# A Nanobody Against a Bacteroidota Nucleotidyltransferase Domain

The target is a polymerase beta nucleotidyltransferase domain-containing protein from Bacteroidota, and the sequence used here may be one domain of it. Enzymes of this family transfer nucleotides onto acceptor molecules. The binder is a nanobody, a single antibody domain of 118 residues that meets its target mainly through three loops, CDR1, CDR2 and CDR3. All structures and binding outcomes on this page are computed, not measured.

Target sequence: MKELRLDIKPRAHITRYVFGSAVYSDTPSDIDVAIIYDRQYVSVEDAIAYRRALVNEMRVLNSMMIDAILLSMEEEMEMAFLENAKYLAF

Starting nanobody: EVQLVESGGGLVQAGGSLRLSCAASGSTFNFFQSRWYRQAPGKQRELVASITDGGRTNYVDSVKGRFTISRDNAENTLYLQMNSLKPEDTAVYYCWDAYEDETAREYWGQGTQVTVSS

Modelled complex:
Amino acid sequence: MKELRLDIKPRAHITRYVFGSAVYSDTPSDIDVAIIYDRQYVSVEDAIAYRRALVNEMRVLNSMMIDAILLSMEEEMEMAFLENAKYLAF
Amino acid sequence: EVQLVESGGGLVQAGGSLRLSCAASGSTFNFFQSRWYRQAPGKQRELVASITDGGRTNYVDSVKGRFTISRDNAENTLYLQMNSLKPEDTAVYYCWDAYEDETAREYWGQGTQVTVSS
């Protein structure tokens, strides 16, 4: 697993996960991120702004392309996204 | 401002196929994610499929293997190829785009009806 810089500012009611080849490969081409927000406490607009800031910071810190999917908690449950992927919370 | 217009809906027999399109016009800078949602009569709108600007696709289990989301970024057009349609796929389908700009924004289409008869 490649050593990644993941010291990204947290936000209440938003969780973030790295998944995909960055979790299990020494030479990933990009970093896949899932950002899950609780729509009861975080508006979609605030979640989008958080995602933009996170992607920008991670790209600079790691010098890699970041592919980030944004989902509400309900949408993640519908897709069972994390259940079907190996992931690392940060 | 962005405007999203869906097309390609209609009536089809079970087992058939349809291809939905969603054309984005206006200030289409900094797209980062597109989605298809659907809403059946009397039910809440549900996520169907998602695609990121990096090309990563995700689907709900009920459509995996049958539906394919894709996007032509040069034409700012989102697609949903729907194969092996079932009566339970009957719904109004909405496209959704999200953009990175100075203010975070999402946009919704008006919806296109898909009706699958047995």

Residues are numbered sequentially along each chain shown, not by an antibody scheme.

## The site and the starting interface

The target site combines helices, strands and a loop. One helical stretch offers Val44, Glu45, Ile48, Ala49, Arg51 and Arg52; another offers Glu75, Glu78 and Met79. Strand residues include Phe19, Asp32 and the run from Asp67 to Leu71, and Phe81 lies in a loop. The surface is therefore greasy in places, acidic around Asp32 and Asp67, and basic at Arg51 and Arg52.

In the starting model, CDR1 brings phenylalanine 32 to target Ile48 and Arg51, while glutamine 33 and arginine 35 hydrogen-bond to the backbone of target Leu70. CDR2 reaches the acidic patch with threonine 52 and arginine 56. CDR3 places glutamate 100 against the two target arginines and alanine 104 beside Ile48. Framework residues tyrosine 37, leucine 47 and valine 60 cover the helix carrying Glu75 and Met79. This design is the first template, and each mutant is compared with the template current at that point.

## CDR2 and CDR1, facing Asp67 and Arg51

The first mutant carries the replacement glycine 54 to aspartate, in CDR2. It is expected to be a weaker binder, so the template stays as it is. Glycine 54 makes only slight contact with target Asp67. The new aspartate sits against that residue, and the hydrogen bond from the binder's threonine 52 to Asp67 disappears. Repulsion between two negative charges probably accounts for the loss.

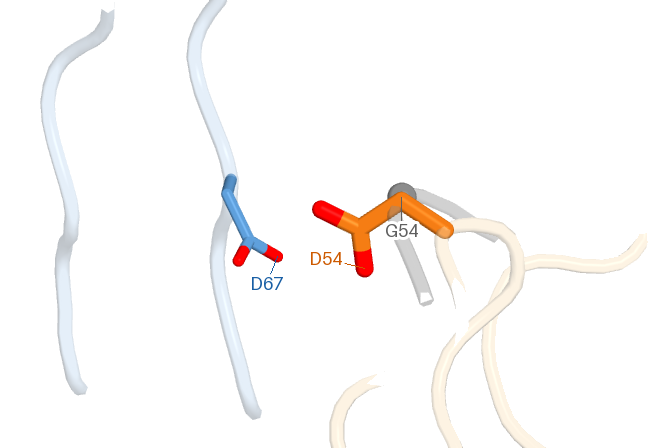
Close-up of glycine 54 to aspartate, with the old side chain in gray, the new one in orange and target Asp67 in blue. Dashes in these pictures mark polar contacts in a single prediction; a bond that most other predictions lack is treated as absent in the text.

In CDR1, the next replacement is phenylalanine 32 to tyrosine. This mutant, too, is predicted to weaken binding, and it is not carried forward. Phenylalanine 32 lies against target Ile48 and Arg51. The model of the tyrosine version is too uncertain to read contacts from, so the cause stays open, even though the two side chains differ by only one hydroxyl group.

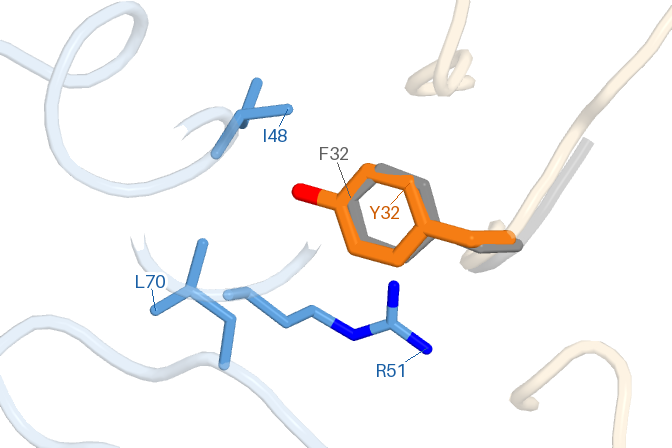
Close-up of phenylalanine 32 to tyrosine, with target Ile48, Arg51 and Leu70.

## CDR3, beside Ile48 and Val44

Tyrosine 99 to histidine comes next, in CDR3. Predicted binding is about the same, and the template is kept. Tyrosine 99 only grazes target Ile48, and histidine has no lasting contact at all. Around it, glutamine 33 loses its hydrogen bond to Leu70, while the binder's aspartate 53 gains a salt bridge with target Arg51. With so little contact to lose at position 99, a small effect seems reasonable.

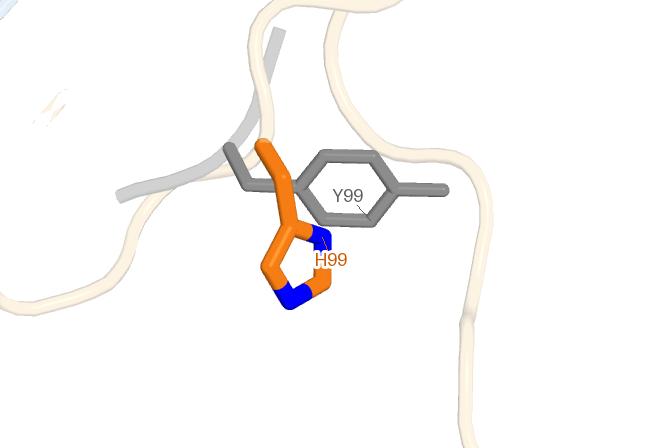
Close-up of tyrosine 99 to histidine, with no target residue close enough to be drawn.

Glutamate 106 to aspartate shortens an acidic CDR3 side chain. No real change in binding is predicted, and the template stands. Both residues touch target Val44 and both sit close to the like-charged Glu45. The conserved charge and near-identical contacts fit the flat result, although alanine 104 loses its contact with Glu45.

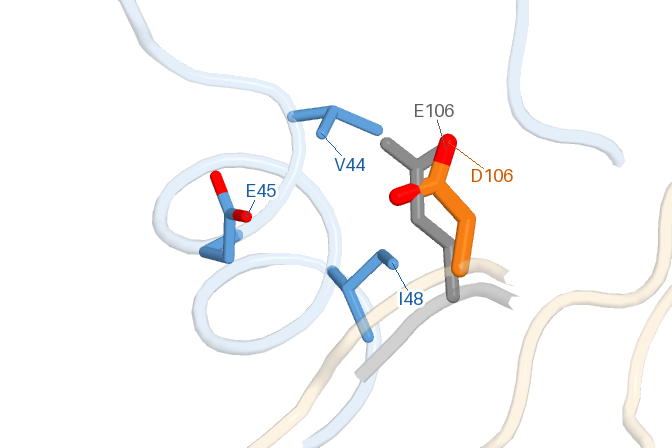
Close-up of glutamate 106 to aspartate, with target Val44, Glu45 and Ile48.

## CDR2, across Ile69, Met79 and Asp67

Asparagine 58 to valine swaps a polar CDR2 residue for a greasy one. The mutant is expected to bind about as well as the template, which remains in place. Valine touches the same three target residues as asparagine: Ile69, Met79 and Phe81. A branched hydrophobic side chain suits these neighbors, but leucine 47 loses its backbone hydrogen bond to target Glu78, which may offset any gain.

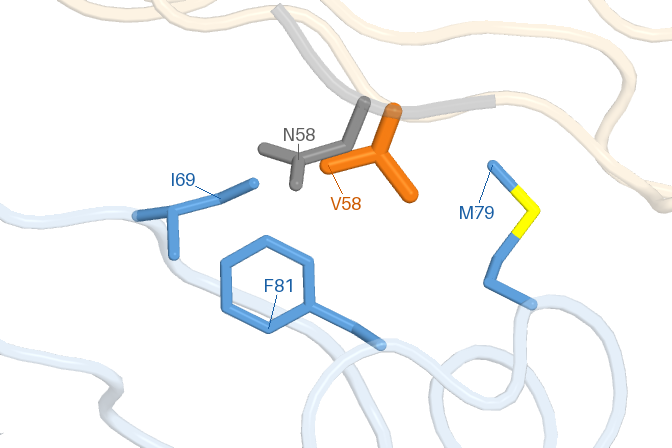
Close-up of asparagine 58 to valine, with target Ile69, Met79 and Phe81.

Threonine 52 to serine keeps the hydroxyl group and removes a methyl. Binding is predicted to be essentially unchanged, and threonine stays in the template. The hydrogen bond to target Asp67 persists, while the contact with Ile69 goes. Keeping the polar group near Asp67 probably matters more than the small hydrophobic contact.

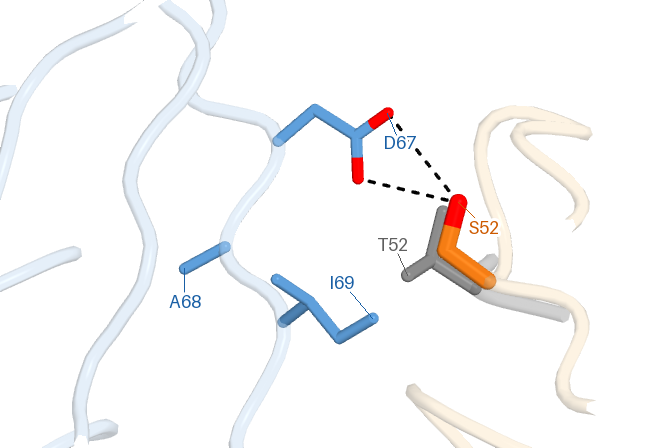
Close-up of threonine 52 to serine, with target Asp67, Ala68 and Ile69.

## CDR1 and CDR3, around the arginine pair and Leu70

Position 32 returns with phenylalanine to asparagine. This replacement is expected to leave binding about where it was, and it is not adopted. Asparagine makes only light contact with target Arg51 and loses Ile48. Elsewhere, the binder's aspartate 53 forms a salt bridge with Arg51 and alanine 98 reaches Ile48, which may compensate. The contacts do not show why asparagine fares better than tyrosine here.

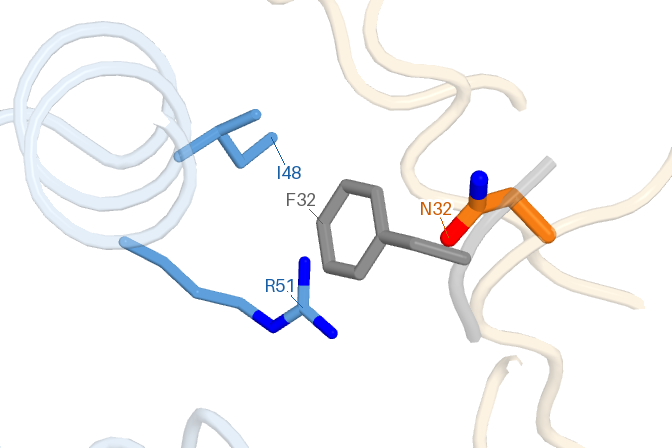
Close-up of phenylalanine 32 to asparagine, with target Ile48 and Arg51.

Glutamate 100 to aspartate shortens the acidic side chain that faces the target's arginines. The mutant is predicted to strengthen binding, and aspartate 100 enters the template. The salt bridge with target Arg51 and the contact with Arg52 both remain, and the binder's backbone at this position now also hydrogen-bonds to Arg52. The shorter acid may let the loop settle closer while keeping its charge.

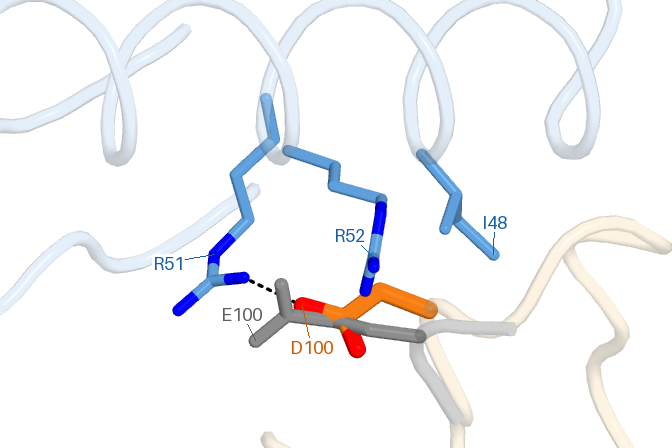
Close-up of glutamate 100 to aspartate, with target Ile48, Arg51 and Arg52.

On that template, arginine 35 to glutamine removes a positive charge from CDR1. It is expected to be a stronger binder, and glutamine 35 is carried forward as well. Arginine 35 hydrogen-bonds to the backbone of target Leu70 and forms a salt bridge with Glu75; glutamine only skims Leu70, Leu71 and Glu75. Neighboring glutamine 33 gains contact with Leu70, but the listed losses look larger than this gain, so the contacts do not explain the improvement.

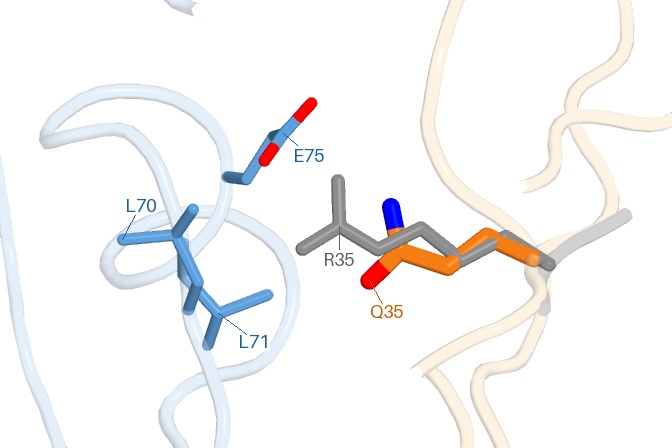
Close-up of arginine 35 to glutamine, with target Leu70, Leu71 and Glu75.

Alanine 104 to glycine trims a CDR3 side chain to nothing. Predicted binding hardly moves, and alanine remains. Its contact with target Ile48 gives way to faint touches on Glu45, Ile48 and Arg52. A single methyl group is a small thing to lose, which fits the result.

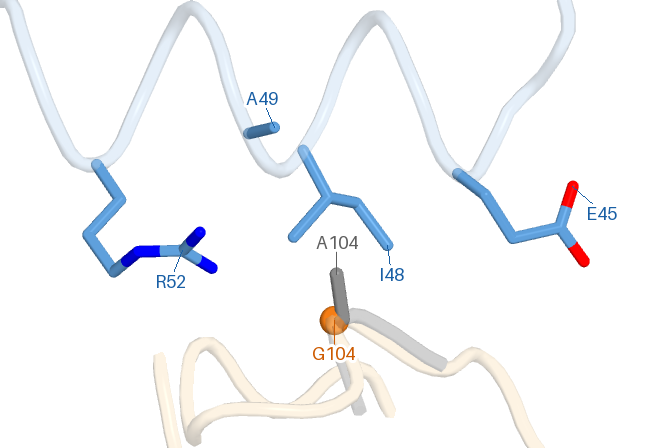
Close-up of alanine 104 to glycine, with target Glu45, Ile48, Ala49 and Arg52.

## CDR2 and CDR3, from the acidic patch to Ile48

Glycine 54 to glutamate puts a longer acid where aspartate was tried before. The mutant is predicted to weaken binding severely, and glycine is retained. Its model gives no trustworthy placement, so its contacts cannot be read. Negative charge close to target Asp67 is again the likely problem, in line with the aspartate mutant.

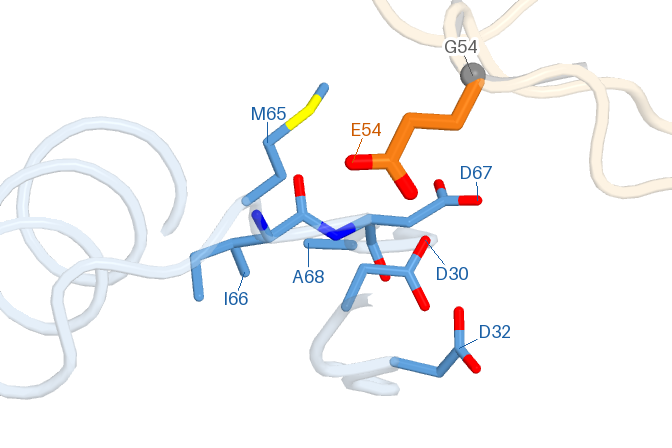
Close-up of glycine 54 to glutamate, laid onto the earlier design's pose, with target Asp30, Asp32, Met65, Ile66, Asp67 and Ala68.

Tyrosine 99 to phenylalanine removes only a hydroxyl group. No meaningful change is predicted, and tyrosine stays. Both side chains merely brush target Ile48. The binder's arginine 56 loses its salt bridge with Asp67 in this model, yet the outcome holds steady. Like histidine before it, phenylalanine suggests that this position has little direct influence.

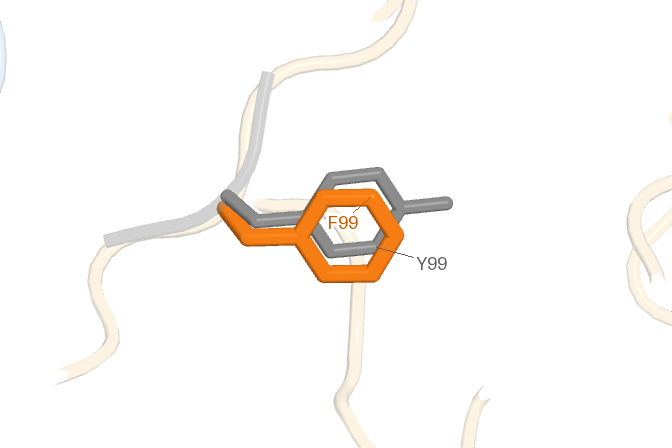
Close-up of tyrosine 99 to phenylalanine, with no target residue close enough to be drawn.

Threonine 52 to aspartate replaces a neutral polar side chain with an acid. This mutant is expected to be a far weaker binder, and the template keeps threonine. Threonine hydrogen-bonds to target Asp67 and touches Ile69, whereas the aspartate model is too unsure to assign contacts. Charge repulsion from Asp67 is a plausible cause, since uncharged serine is tolerated at the same position.

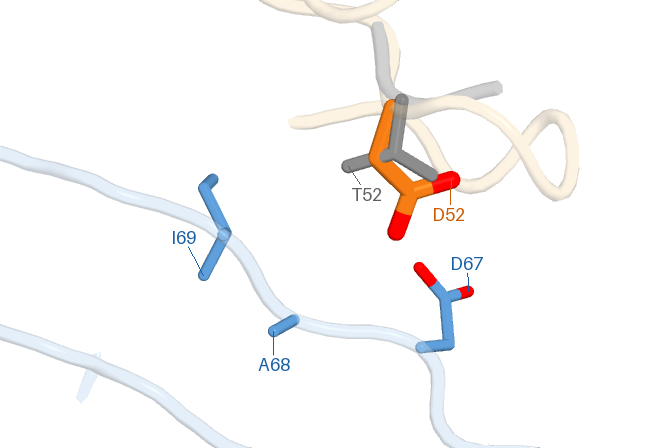
Close-up of threonine 52 to aspartate, laid onto the earlier design's pose, with target Asp67, Ala68 and Ile69.

## CDR1 and CDR3, at the edge and center of the site

Phenylalanine 31 to proline changes a CDR1 residue next to phenylalanine 32. Binding is predicted to strengthen, and proline 31 joins aspartate 100 and glutamine 35 in the template. Neither the old residue nor the new one holds a steady contact with the target. Proline restricts the backbone, so a stiffer loop may contribute, but the contacts do not demonstrate it.

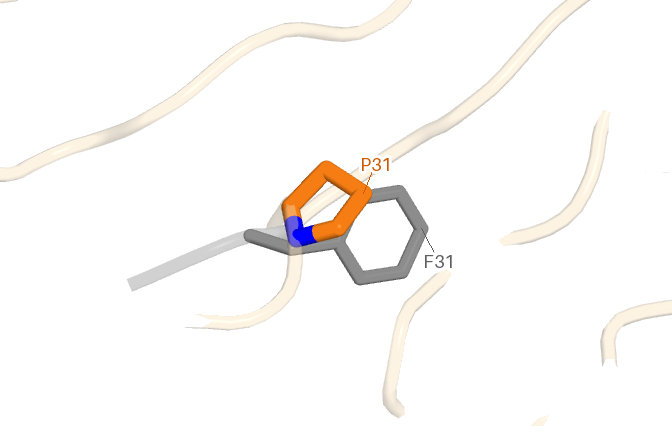
Close-up of phenylalanine 31 to proline, with no target residue close enough to be drawn.

Aspartate 100 to leucine tests the newer CDR3 residue with a neutral, greasy side chain. The mutant is predicted to be a much weaker binder, and aspartate is kept. Leucine still lies against target Arg52, and the backbone hydrogen bond there survives, but the salt bridge with Arg51 is gone. Loss of the negative charge beside two arginines is the likeliest reason.

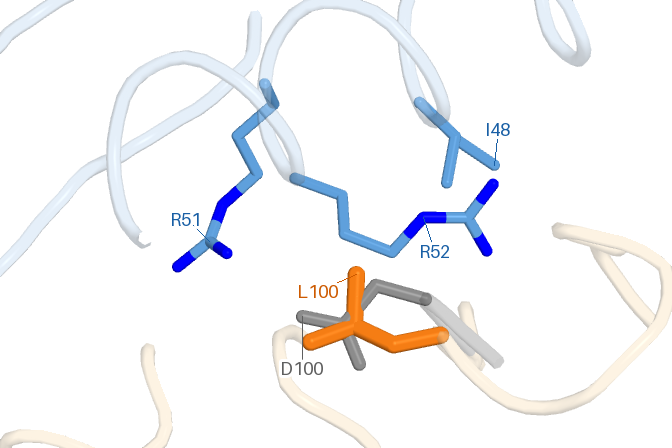
Close-up of aspartate 100 to leucine, with target Ile48, Arg51 and Arg52.

Arginine 56 to proline removes a long, positively charged side chain from CDR2. A severe loss of binding is predicted, so arginine remains. In the template it touches target Phe19 and forms a salt bridge with Asp32; the proline model offers no dependable contacts. Proline cannot supply the positive charge that this acidic patch appears to favor.

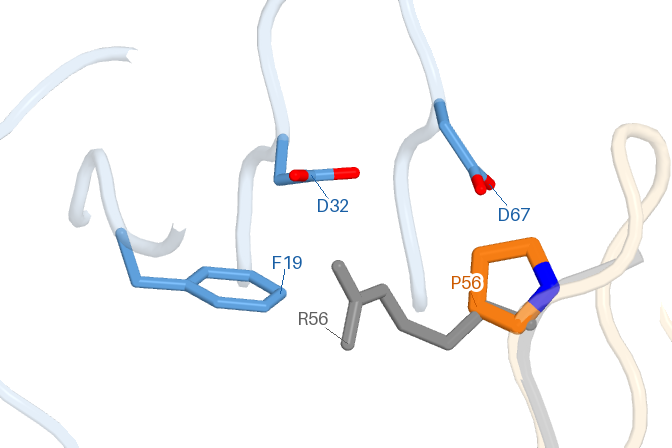
Close-up of arginine 56 to proline, laid onto the earlier design's pose, with target Phe19, Asp32 and Asp67.

Glutamate 106 to aspartate is tried again, now on the changed template. This time the mutant is expected to bind far more weakly, and glutamate is kept. The whole binding pose shifts: aspartate forms a salt bridge with target Arg52, while alanine 104 loses Ile48. The new salt bridge evidently does not make up for the shift, but the contacts do not show why the same replacement was harmless earlier.

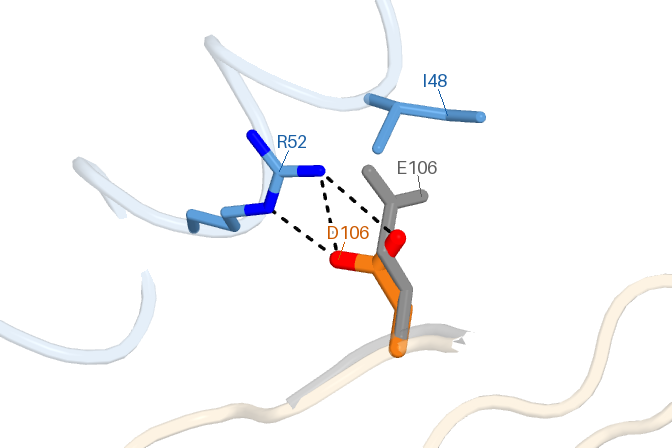
Close-up of glutamate 106 to aspartate, with the old binder laid onto the new pose and target Ile48 and Arg52 drawn.

Alanine 104 to proline enlarges the small CDR3 residue. The prediction is roughly level with the template, which does not change. Proline keeps the contacts with target Ile48 and Ala49 and adds Glu45, and arginine 56 touches Asp32, but phenylalanine 32 loses Leu70. These modest gains and losses may cancel.

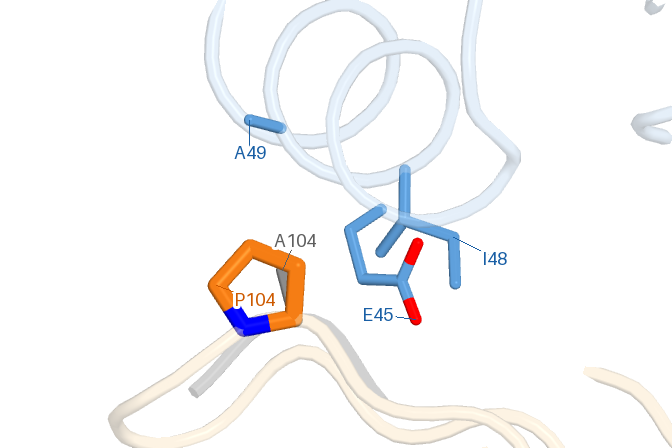
Close-up of alanine 104 to proline, with target Glu45, Ile48 and Ala49.

## The final design

The best design combines three replacements: glutamate 100 to aspartate, arginine 35 to glutamine and phenylalanine 31 to proline. It is predicted to bind far more strongly than the starting nanobody, and its modelled interface is confident. Whether it binds in reality is unknown.

Final nanobody: EVQLVESGGGLVQAGGSLRLSCAASGSTFNPFQSQWYRQAPGKQRELVASITDGGRTNYVDSVKGRFTISRDNAENTLYLQMNSLKPEDTAVYYCWDAYDDETAREYWGQGTQVTVSS

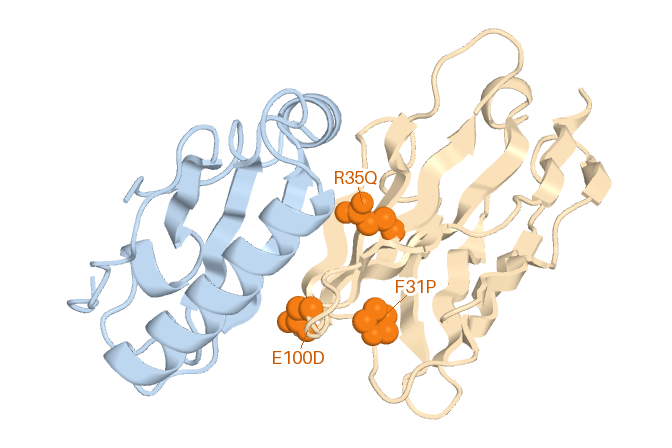
The whole final complex, with the target in pale blue, the binder in pale orange and the side chains that differ from the start as orange spheres.

## What this target wants from a binder

The predictions favor matching charge to each part of the site. Beside target Arg51 and Arg52, binder position 100 wants a short acid: aspartate is preferred to glutamate, and leucine is costly. Near target Asp32 and Asp67, position 56 appears to need arginine, though proline is the only alternative tried. Position 52 wants a small hydroxyl side chain, threonine or serine, and position 54 is best left as glycine. Acids at 52 or 54 are the clearest thing to avoid.

Other lessons are less certain. Glutamine at position 35 and proline at position 31 are favored without a clear explanation in the contacts. At position 32, phenylalanine and asparagine score alike while tyrosine does worse, so no simple rule about aromatic side chains holds. Glutamate is the safer choice at 106, because the effect of aspartate depends on the rest of the design.

Positions 58, 99 and 104 tolerate the replacements tried, which makes them reasonable places to vary for other purposes. Glutamine 33, tyrosine 37, leucine 47 and valine 60 also touch the target in the final model, but none was replaced, so their importance is untested.